# Fitting an antibody to a Pseudomonas Ig domain

This site on a bacterial Ig domain-containing protein from Pseudomonas posed a mixed chemical problem. Hydrophobic side chains lay among charges and exposed loop backbone, so an antibody Fv had to cover greasy surface without stranding polar groups.

Target sequence: MTKENEPTQALPPQIQAPAANTTVPSPVTISGLVPLEGATVTVEDSTGKLGVAVAIGHNWSLTVVMTPGAHHISAYVSFPVVSGSTERKFVVK

Starting Fv: VH: EVQLLESGGGLEQPGGSLRLSCVVSGFTYDNPYVNWVRQAPGKGLEWVAIIYRKEDYNYHADSVKGRFTISRDDSKNTLFLQMNNLRAEDTAVYYCTTYRVTGADTLQVFWGQGTLVTVSS VL: DIVMTQSPLSLPVSPGEPASISCRSTQSRKDRVHSSLDWYLQKPGQSPQLLIYLVDIRASGVPDRFSGSGSGTYFTLKISRVEAEDFGVYYCVQRSGYLRTFGQGTKLEIK

Predicted starting complex, target first:
């Protein structure tokens, strides 16, 4: 049992979809994995919160209506702890 | 279905020690985070400690660091708060609290009923 | 570090009236802390219960007369029409990493 290298933040989620720099239709399904089972993942962009997903096991998914154009999102665990973020860029047609 | 039961509170003198227990029942999956939160009589809530069960990482509030230690025993689904060098300001009801996700979107937070620790001479 | 200041500390209200409680952070952290704010109610003699999490999401079983809003360092809990079961002490909680910081509480009490 060791406590010496405790992380200051929970591990961030992975984003698996949309794949980086691809073009997808709206509504967009944003999805991925989270190390913490059942964690709540918040997805944001420059306008604010796009949505919240509660993971089923390690899998999380959020479907969002988004305007055409380039998008830059970030995802992070937001409950019960707060993680660092993972970012993704893609285009909506 | 999830229940938390704290025990081990009581009366102690300054400089003494107590060990609190939190028995967690009704879990259907491994919940990696459990907290202790305390409330002094007539006062507000104060976070005390958190443990990340998977890698046994833990964090303590500055007010208790070096004196209190959160730990666990997975074989009995029990969490502990070892309280050393007690001070009068540690007098409080101590709660354990955790969460569970049920279904796709339902988040529940569970609190025990608390155990009273009194530190006075 | 982070200090959460609630206002007012005591709020006398008659049943049927609206109520509004604010929570302000002195935090110096980034925007993720702004979204990780929760509200709890502690009724007399009871353990706290979750009302709102992540600023504006109602917990299971919480009536729609409760709503949360805010961003940045300023957050508000509103009760559109106070009911008898709503009296007690309300706490905001900001989460940052593993840390949790409670406000000092707002006592909603019968006028």
């Amino acid at each position: 049992m060791t406590k010496e290298n405790e992380p200051t933040q929970a591990l961030p989620p992975q984003i698996q979809a949309p794949a980086a720099n691809t073009t997808v239709p709206s509504p967009v399904t944003i999805s991925g994995l989270v190390p913490l089972e059942g964690a709540t993942v918040t997805v944001e962009d420059s306008t604010g919160k796009l949505g919240v997903a509660v993971a089923i096991g390690h899998n999380w998914s959020l479907t969002v209506v988004m305007t055409p154009g380039a998008h830059h999102i970030s995802a992070y665990v937001s409950f019960p702890v707060v993680s660092g973020s993972t970012e993704r860029k893609f285009v909506v047609k | 279905e999830v229940q938390l039961l704290e025990s081990g509170g009581g009366l102690e003198q300054p400089g003494g020690s107590l060990r609190l227990s939190c028995v967690v029942s009704g879990f259907t999956y491994d919940n990696p985070y459990v907290n202790w939160v305390r409330q002094a009589p007539g006062k507000g809530l104060e976070w005390v400690a958190i443990i990340y069960r998977k890698e046994d990482y833990n964090y303590h509030a500055d007010s208790v660091k070096g004196r209190f230690t959160i730990s666990r025993d997975d074989s009995k689904n029990t969490l502990f708060l070892q309280m050393n060098n007690l001070r009068a300001e540690d007098t409080a009801v101590y709660y354990c609290t955790t969460y569970r996700v049920t279904g796709a979107d339902t988040l529940q937070v569970f609190w025990g009923q608390g155990t009273l620790v009194t530190v006075s001479s | 570090d982070i200090v959460m200041t609630q206002s007012p500390l005591s709020l006398p209200v008659s049943p049927g009236e609206p109520a509004s409680i604010s929570c302000r952070s002195t935090q110096s952290r980034k925007d993720r802390v702004h979204s990780s704010l929760d509200w709890y109610l502690q009724k007399p003699g009871q353990s706290p219960q979750l009302l709102i999490y992540l600023v504006d999401i109602r917990a299971s079983g919480v009536p729609d007369r409760f709503s949360g809003s805010g961003s940045g360092t300023y957050f508000t809990l509103k009760i559109s029409r106070v009911e008898a079961e709503d009296f007690g002490v309300y706490y905001c909680v900001q989460r940052s990493g593993y840390l949790r910081t409670f406000g000092q509480g707002t006592k909603l009490e019968i006028k």

All structures and effects were computed, and none was measured by experiment. Numbering ran sequentially along each chain, and antibody positions carry the label heavy or light.

## Heavy CDR3 and its surroundings

The predicted verdict for heavy p.Ile50Met + p.Ala104Trp + p.Val109Ile was worsened binding. The original residues had only grazed the target: heavy Ile50 at Val81, Ala104 at Val54 and Ile56, and Val109 at Phe79. The variant could not be placed reliably, perhaps because of added bulk, and was dropped.

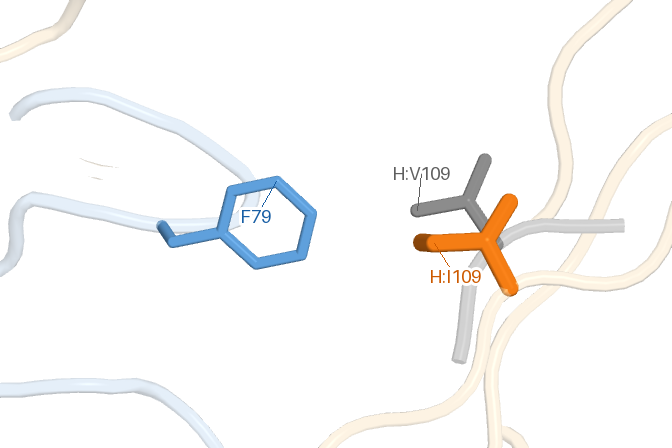
Heavy p.Val109Ile beside target Phe79, with the old side chain gray, the new orange and the target blue. Only one of the repeated predictions is pictured each time, with dashes for its possible hydrogen bonds; only those that persist from model to model count as bonds in the text.

Heavy p.Ala104Pro was built from the unchanged parent sequence and was the stronger predicted binder. Proline still brushed target Val54 but no longer Ile56, and light Tyr98 left target Thr8. Contacts did not explain the gain, though proline may have stiffened the loop favorably. This variant became the parent sequence.

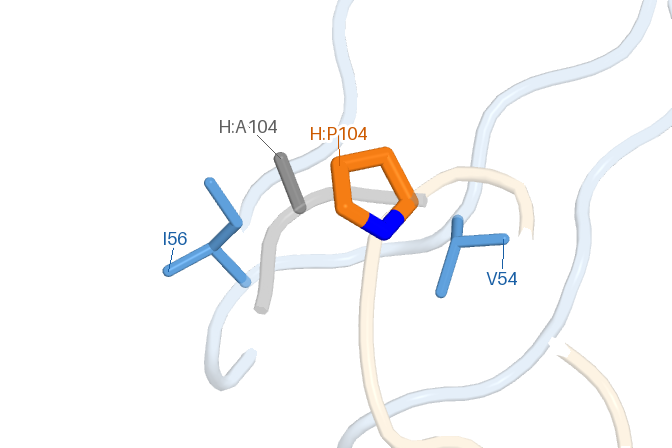
Heavy p.Ala104Pro with target Val54 and Ile56.

Against the parent sequence, heavy p.Tyr59Thr + p.Leu107Met + light p.Ser96Leu tied on predicted affinity. Methionine covered target Phe79 as leucine had, while the other two positions remained marginal. The pose shifted, bringing light Ser36 onto target Val82 and light Tyr98 onto target Pro7, but lifting light Ile57 off target Val52. The swaps were not kept.

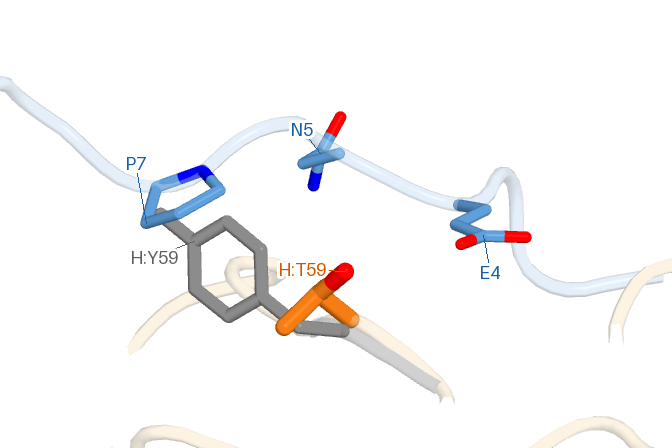
Heavy p.Tyr59Thr near target Glu4, Asn5 and Pro7, with the old binder overlaid on the new pose.

## The target's Phe79 to Val82 segment

The computed call for heavy p.Tyr33Lys + p.Tyr99Arg + light p.Gly97Glu was sharply reduced binding. Heavy Tyr33 had covered target Leu36 and Pro80, heavy Tyr99 had covered target Phe79 and Pro80, and light Gly97 had hydrogen-bonded backbone to backbone with target Val82. No dependable pose remained, plausibly because charges suited this hydrophobic patch poorly.

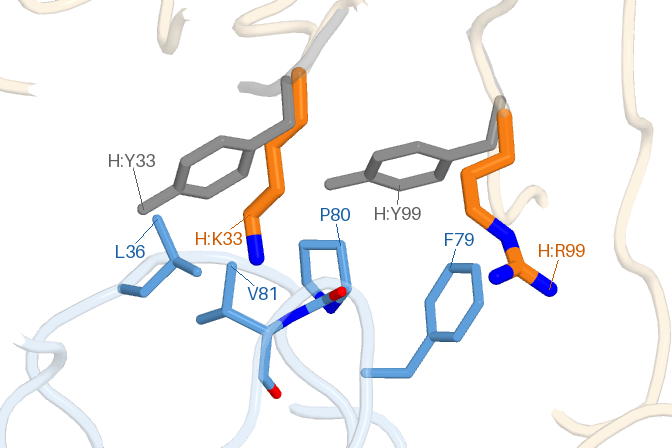
Heavy p.Tyr33Lys + p.Tyr99Arg overlaid on the earlier pose, with target Leu36, Phe79, Pro80 and Val81.

Versus the parent sequence, heavy p.Tyr99Trp + p.Val101Ile + light p.Gly97Phe was predicted to bind worse. The swaps enlarged residues that had met, respectively, target Phe79 and Pro80, Val54, and the Val82 backbone. Crowding was possible, but the pose was uncertain and no single swap could be blamed.

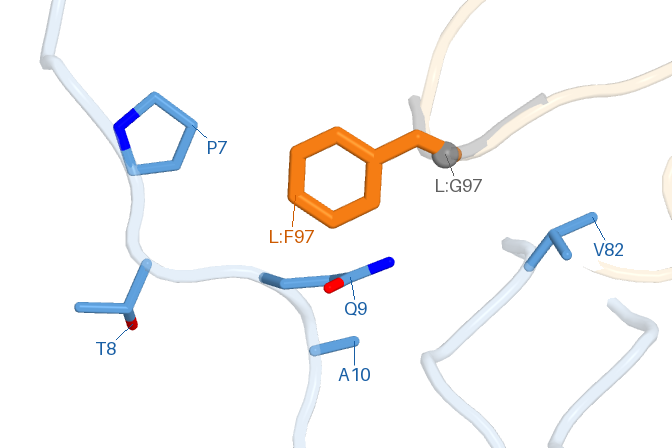
Light p.Gly97Phe with target Pro7 to Ala10 and Val82.

## The light chain and the target's strands

When light p.Ser35Lys + p.Asp56Ile + p.Arg95Leu was introduced, the modelled complex was far weaker and lacked a settled pose. Light Ser35 had merely skimmed target Tyr76, but light Asp56 had formed a salt bridge with target Lys49. Light Arg95 had lain against target Phe79 and hydrogen-bonded to the Ser78 backbone. Aliphatic side chains could supply neither polar interaction.

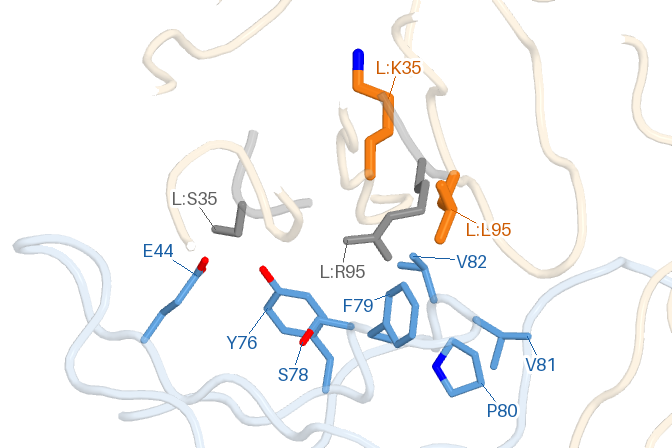
Light p.Ser35Lys + p.Arg95Leu with target Glu44, Tyr76 and Ser78 to Val82.

For light p.Leu54Trp + p.Asp56Val, the verdict was greatly worsened predicted binding. Light Leu54 had rested on target Ser78, where an indole may not have fitted, and valine removed the charge facing target Lys49. Without a trustworthy pose, neither explanation could be checked.

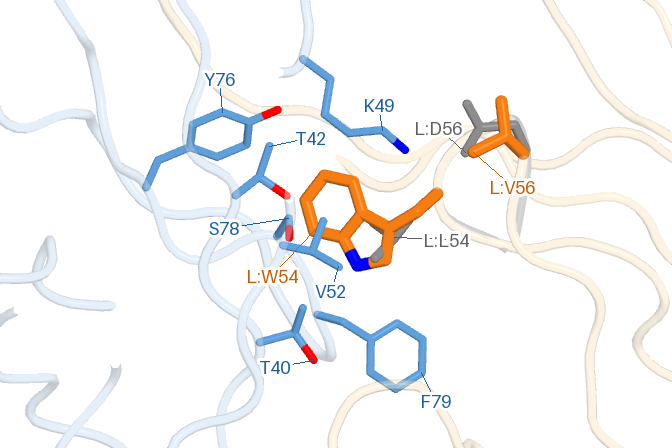
Light p.Leu54Trp + p.Asp56Val overlaid on the earlier pose, near target Lys49, Val52, Ser78 and Phe79.

Light p.Asp56Ser + p.Gly97Glu, built from the same parent sequence, was the weaker predicted binder. Serine gave up the salt bridge to target Lys49, while glutamate added bulk and charge where glycine had met the target Val82 backbone. Either could have contributed, and the new contacts were unresolved.

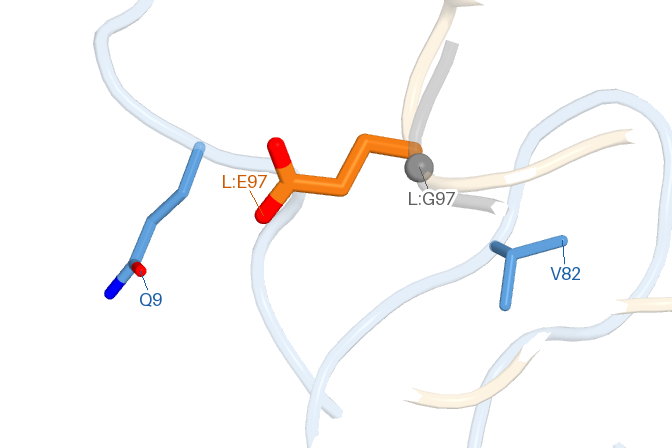
Light p.Gly97Glu with target Gln9 and Val82.

Against the parent sequence, light p.Ile57Phe drew level on computed affinity. In a shifted pose, the ring lay against target Lys49, whereas isoleucine had met Val52. Heavy Pro32, Tyr52 and Pro104 gained contacts with target Gly38, Glu37 and Val52, respectively. These apparently offset losing the light Asp56 salt bridge and some aromatic packing on target Leu36 and Pro80. The swap was set aside.

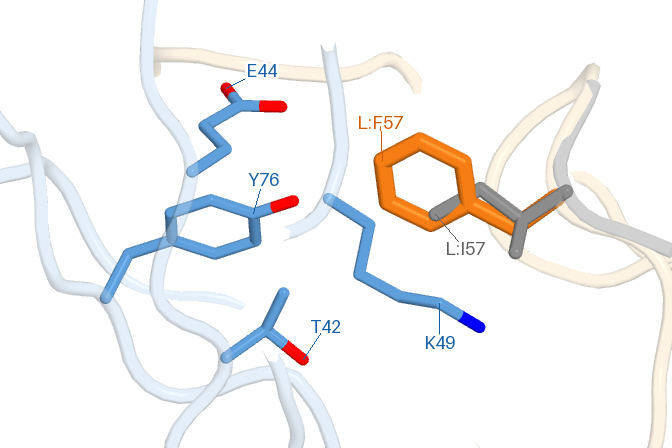
Light p.Ile57Phe near target Thr42, Glu44, Lys49 and Tyr76, with the old binder overlaid on the new pose.

## Heavy CDR2 and the target's N-terminal stretch

The call for heavy p.Tyr59Arg + light p.Arg32Ser + p.Gly97Glu was a steep fall in predicted binding. Heavy Tyr59 had held no persistent contact, while light Arg32 had hydrogen-bonded to target Ser85. As in every variant replacing light Gly97, no reliable pose emerged. That suggested little room beside target Val82, although the glycine was never changed alone.

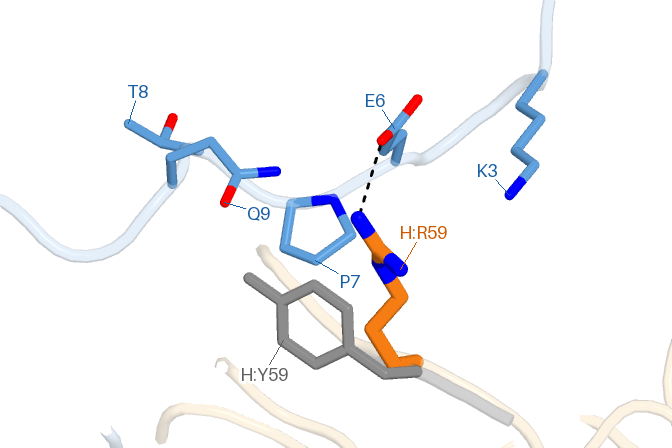
Heavy p.Tyr59Arg with target Lys3 and Glu6 to Gln9.

Versus the parent sequence, heavy p.Arg53Pro + p.Asn58Lys + light p.Arg32Lys was expected to bind better. Heavy Lys58 reached target Thr2, where the shorter asparagine had held no contact. Heavy position 53 stayed off the target, and light position 32 lost its bond to target Ser85. Elsewhere, heavy Tyr57 met target Lys3, light Leu54 met target Val52, and heavy Tyr99 bonded to the target Glu37 backbone. All three swaps were carried forward, their contributions unseparated.

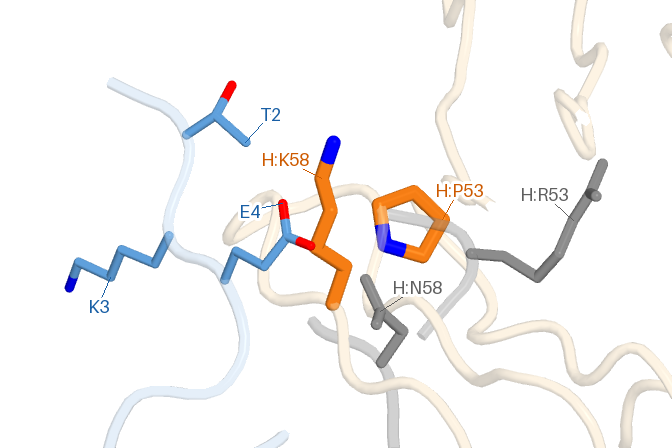
Heavy p.Arg53Pro + p.Asn58Lys with target Thr2, Lys3 and Glu4.

When heavy p.Tyr29Ser + p.Tyr52Gln + light p.Tyr98Ser was introduced, the predicted complex was much weaker. Heavy Tyr29 had been peripheral, but heavy Tyr52 had covered target Leu36 and Val81, and light Tyr98 had spanned target Thr8 to Ala10 and Val81. The smaller polar replacements made glancing contact at most, so lost aromatic packing was a likely cause. The recently gained contacts with target Thr2, Lys3 and Glu37 also vanished, although heavy Lys65 reached target Glu4.

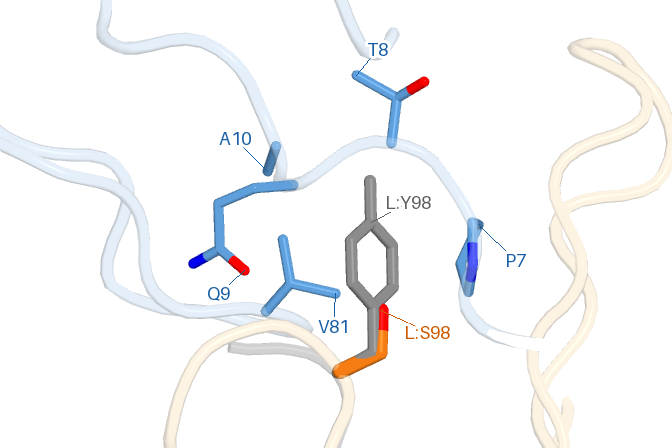
Light p.Tyr98Ser with target Pro7 to Ala10 and Val81.

## The two CDR3 loops

The verdict on heavy p.Val101Ile + light p.Asp31Pro was greatly improved predicted binding. Isoleucine kept valine's contact with target Val54, and heavy Pro104 now settled onto target Val52 and Val54. Heavy Tyr99 lost its bond to target Glu37, and light Ile57 left target Val52. Snugger hydrophobic packing may have helped. However, the same isoleucine had appeared in an earlier losing combination, and light Pro31, though as detached as the aspartate, could have shaped its own loop. Both swaps entered the parent sequence.

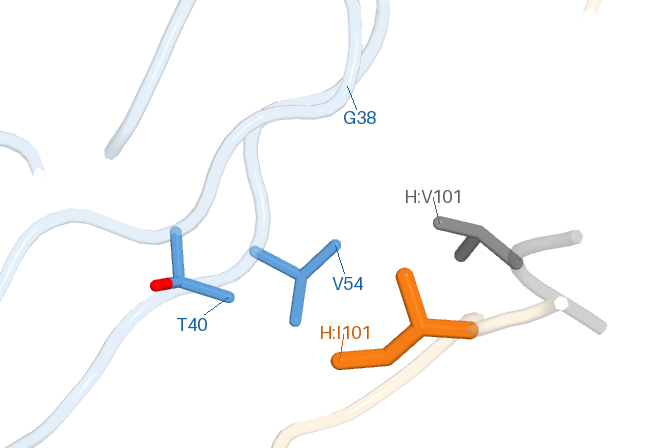
Heavy p.Val101Ile with target Gly38, Thr40 and Val54.

Heavy p.Tyr59Phe + light p.Arg95Trp + p.Tyr98Ile was built on that parent sequence and was by far the weaker predicted binder. Heavy Tyr59 had rested on target Glu6. Light Arg95 had bonded to the target backbone at Ser78 and Pro80, which tryptophan was unlikely to reproduce. Light Tyr98 had offered target Gln9, Ala10 and Val81 a broad ring that isoleucine lacked. The variant yielded no credible pose.

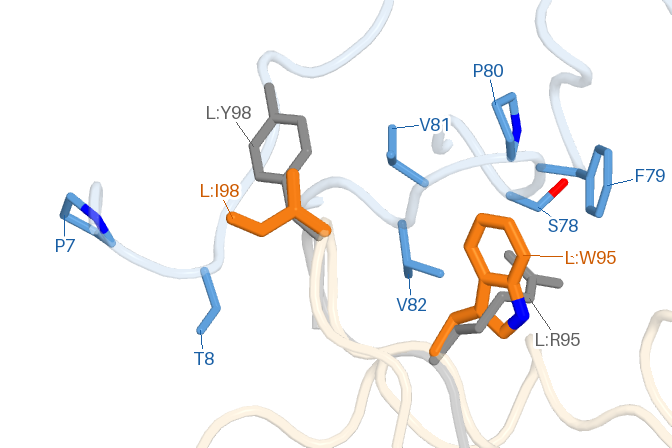
Light p.Arg95Trp + p.Tyr98Ile with target Pro7, Thr8 and Ser78 to Val82.

## The target's Leu36 to Gly38 loop

Against the parent sequence, heavy p.Tyr33Trp + p.Pro53Ser + p.Gly103Ser won on predicted affinity. Tryptophan retained tyrosine's packing on target Leu36, Pro80 and Val81, extended it to Gly38, and hydrogen-bonded to the Glu37 backbone. Heavy Tyr52 and Lys54 also closed on target Glu37. Heavy position 53 remained detached and position 103 still only brushed target Val54, making the larger ring the likeliest contributor, though it was not tested alone. All three swaps were kept.

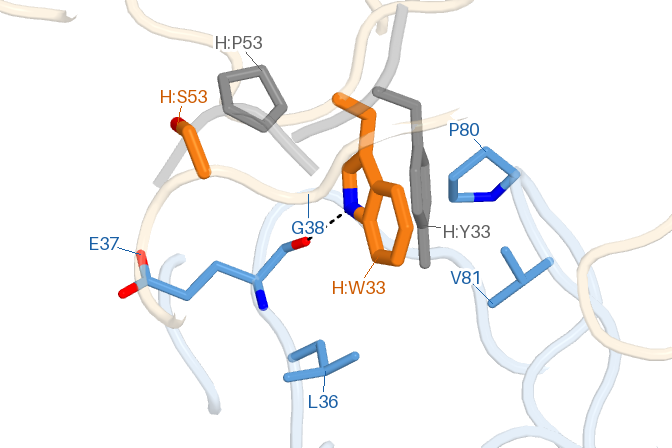
Heavy p.Tyr33Trp + p.Pro53Ser with target Leu36 to Gly38, Pro80 and Val81.

The call for heavy p.Tyr99Phe was essentially flat predicted binding. Removing the hydroxyl cost a hydrogen bond to the target Gly38 backbone, but packing on Phe79 and Pro80 survived, suggesting that the ring mattered more. Light Leu99 gained target Pro7, while heavy Tyr59 and light Val33 left target Glu6 and Gln9, respectively. Tyrosine stayed.

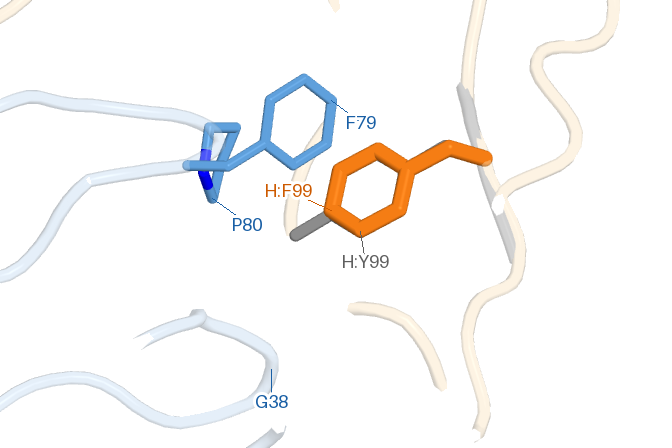
Heavy p.Tyr99Phe with target Gly38, Phe79 and Pro80.

## The whole interface

Best design overall: VH: EVQLLESGGGLEQPGGSLRLSCVVSGFTYDNPWVNWVRQAPGKGLEWVAIIYSKEDYKYHADSVKGRFTISRDDSKNTLFLQMNNLRAEDTAVYYCTTYRITSPDTLQVFWGQGTLVTVSS VL: DIVMTQSPLSLPVSPGEPASISCRSTQSRKPKVHSSLDWYLQKPGQSPQLLIYLVDIRASGVPDRFSGSGSGTYFTLKISRVEAEDFGVYYCVQRSGYLRTFGQGTKLEIK

Relative to the start, it carried heavy p.Tyr33Trp + p.Arg53Ser + p.Asn58Lys + p.Val101Ile + p.Gly103Ser + p.Ala104Pro and light p.Asp31Pro + p.Arg32Lys. Its interface was modelled with confidence, and its predicted binding was far better.

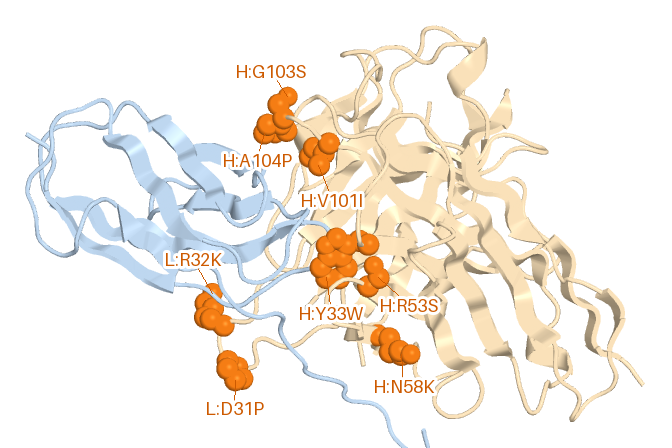
The final complex, with the target pale blue, the binder pale orange and side chains that differ from the start as orange spheres.

The predictions favored aromatic rings at heavy 33, 52 and 99 and light 98, covering target Leu36, Phe79, Pro80 and Val81. They also favored compact hydrophobic residues at heavy 101 and 104 against target Val52 and Val54. Around that packing, they favored hydrogen bonds to exposed target backbone, notably from heavy Trp33, light Arg95 and light Gly97. An acid at light 56 suited target Lys49, although one shifted pose managed without the salt bridge.

The predictions disfavored charging the hydrophobic patch, shrinking its contacting aromatics, replacing light Arg95 with a hydrophobe, or giving light Gly97 a side chain. These warnings all came from combined swaps, so they were firmer for the combinations than for any one residue.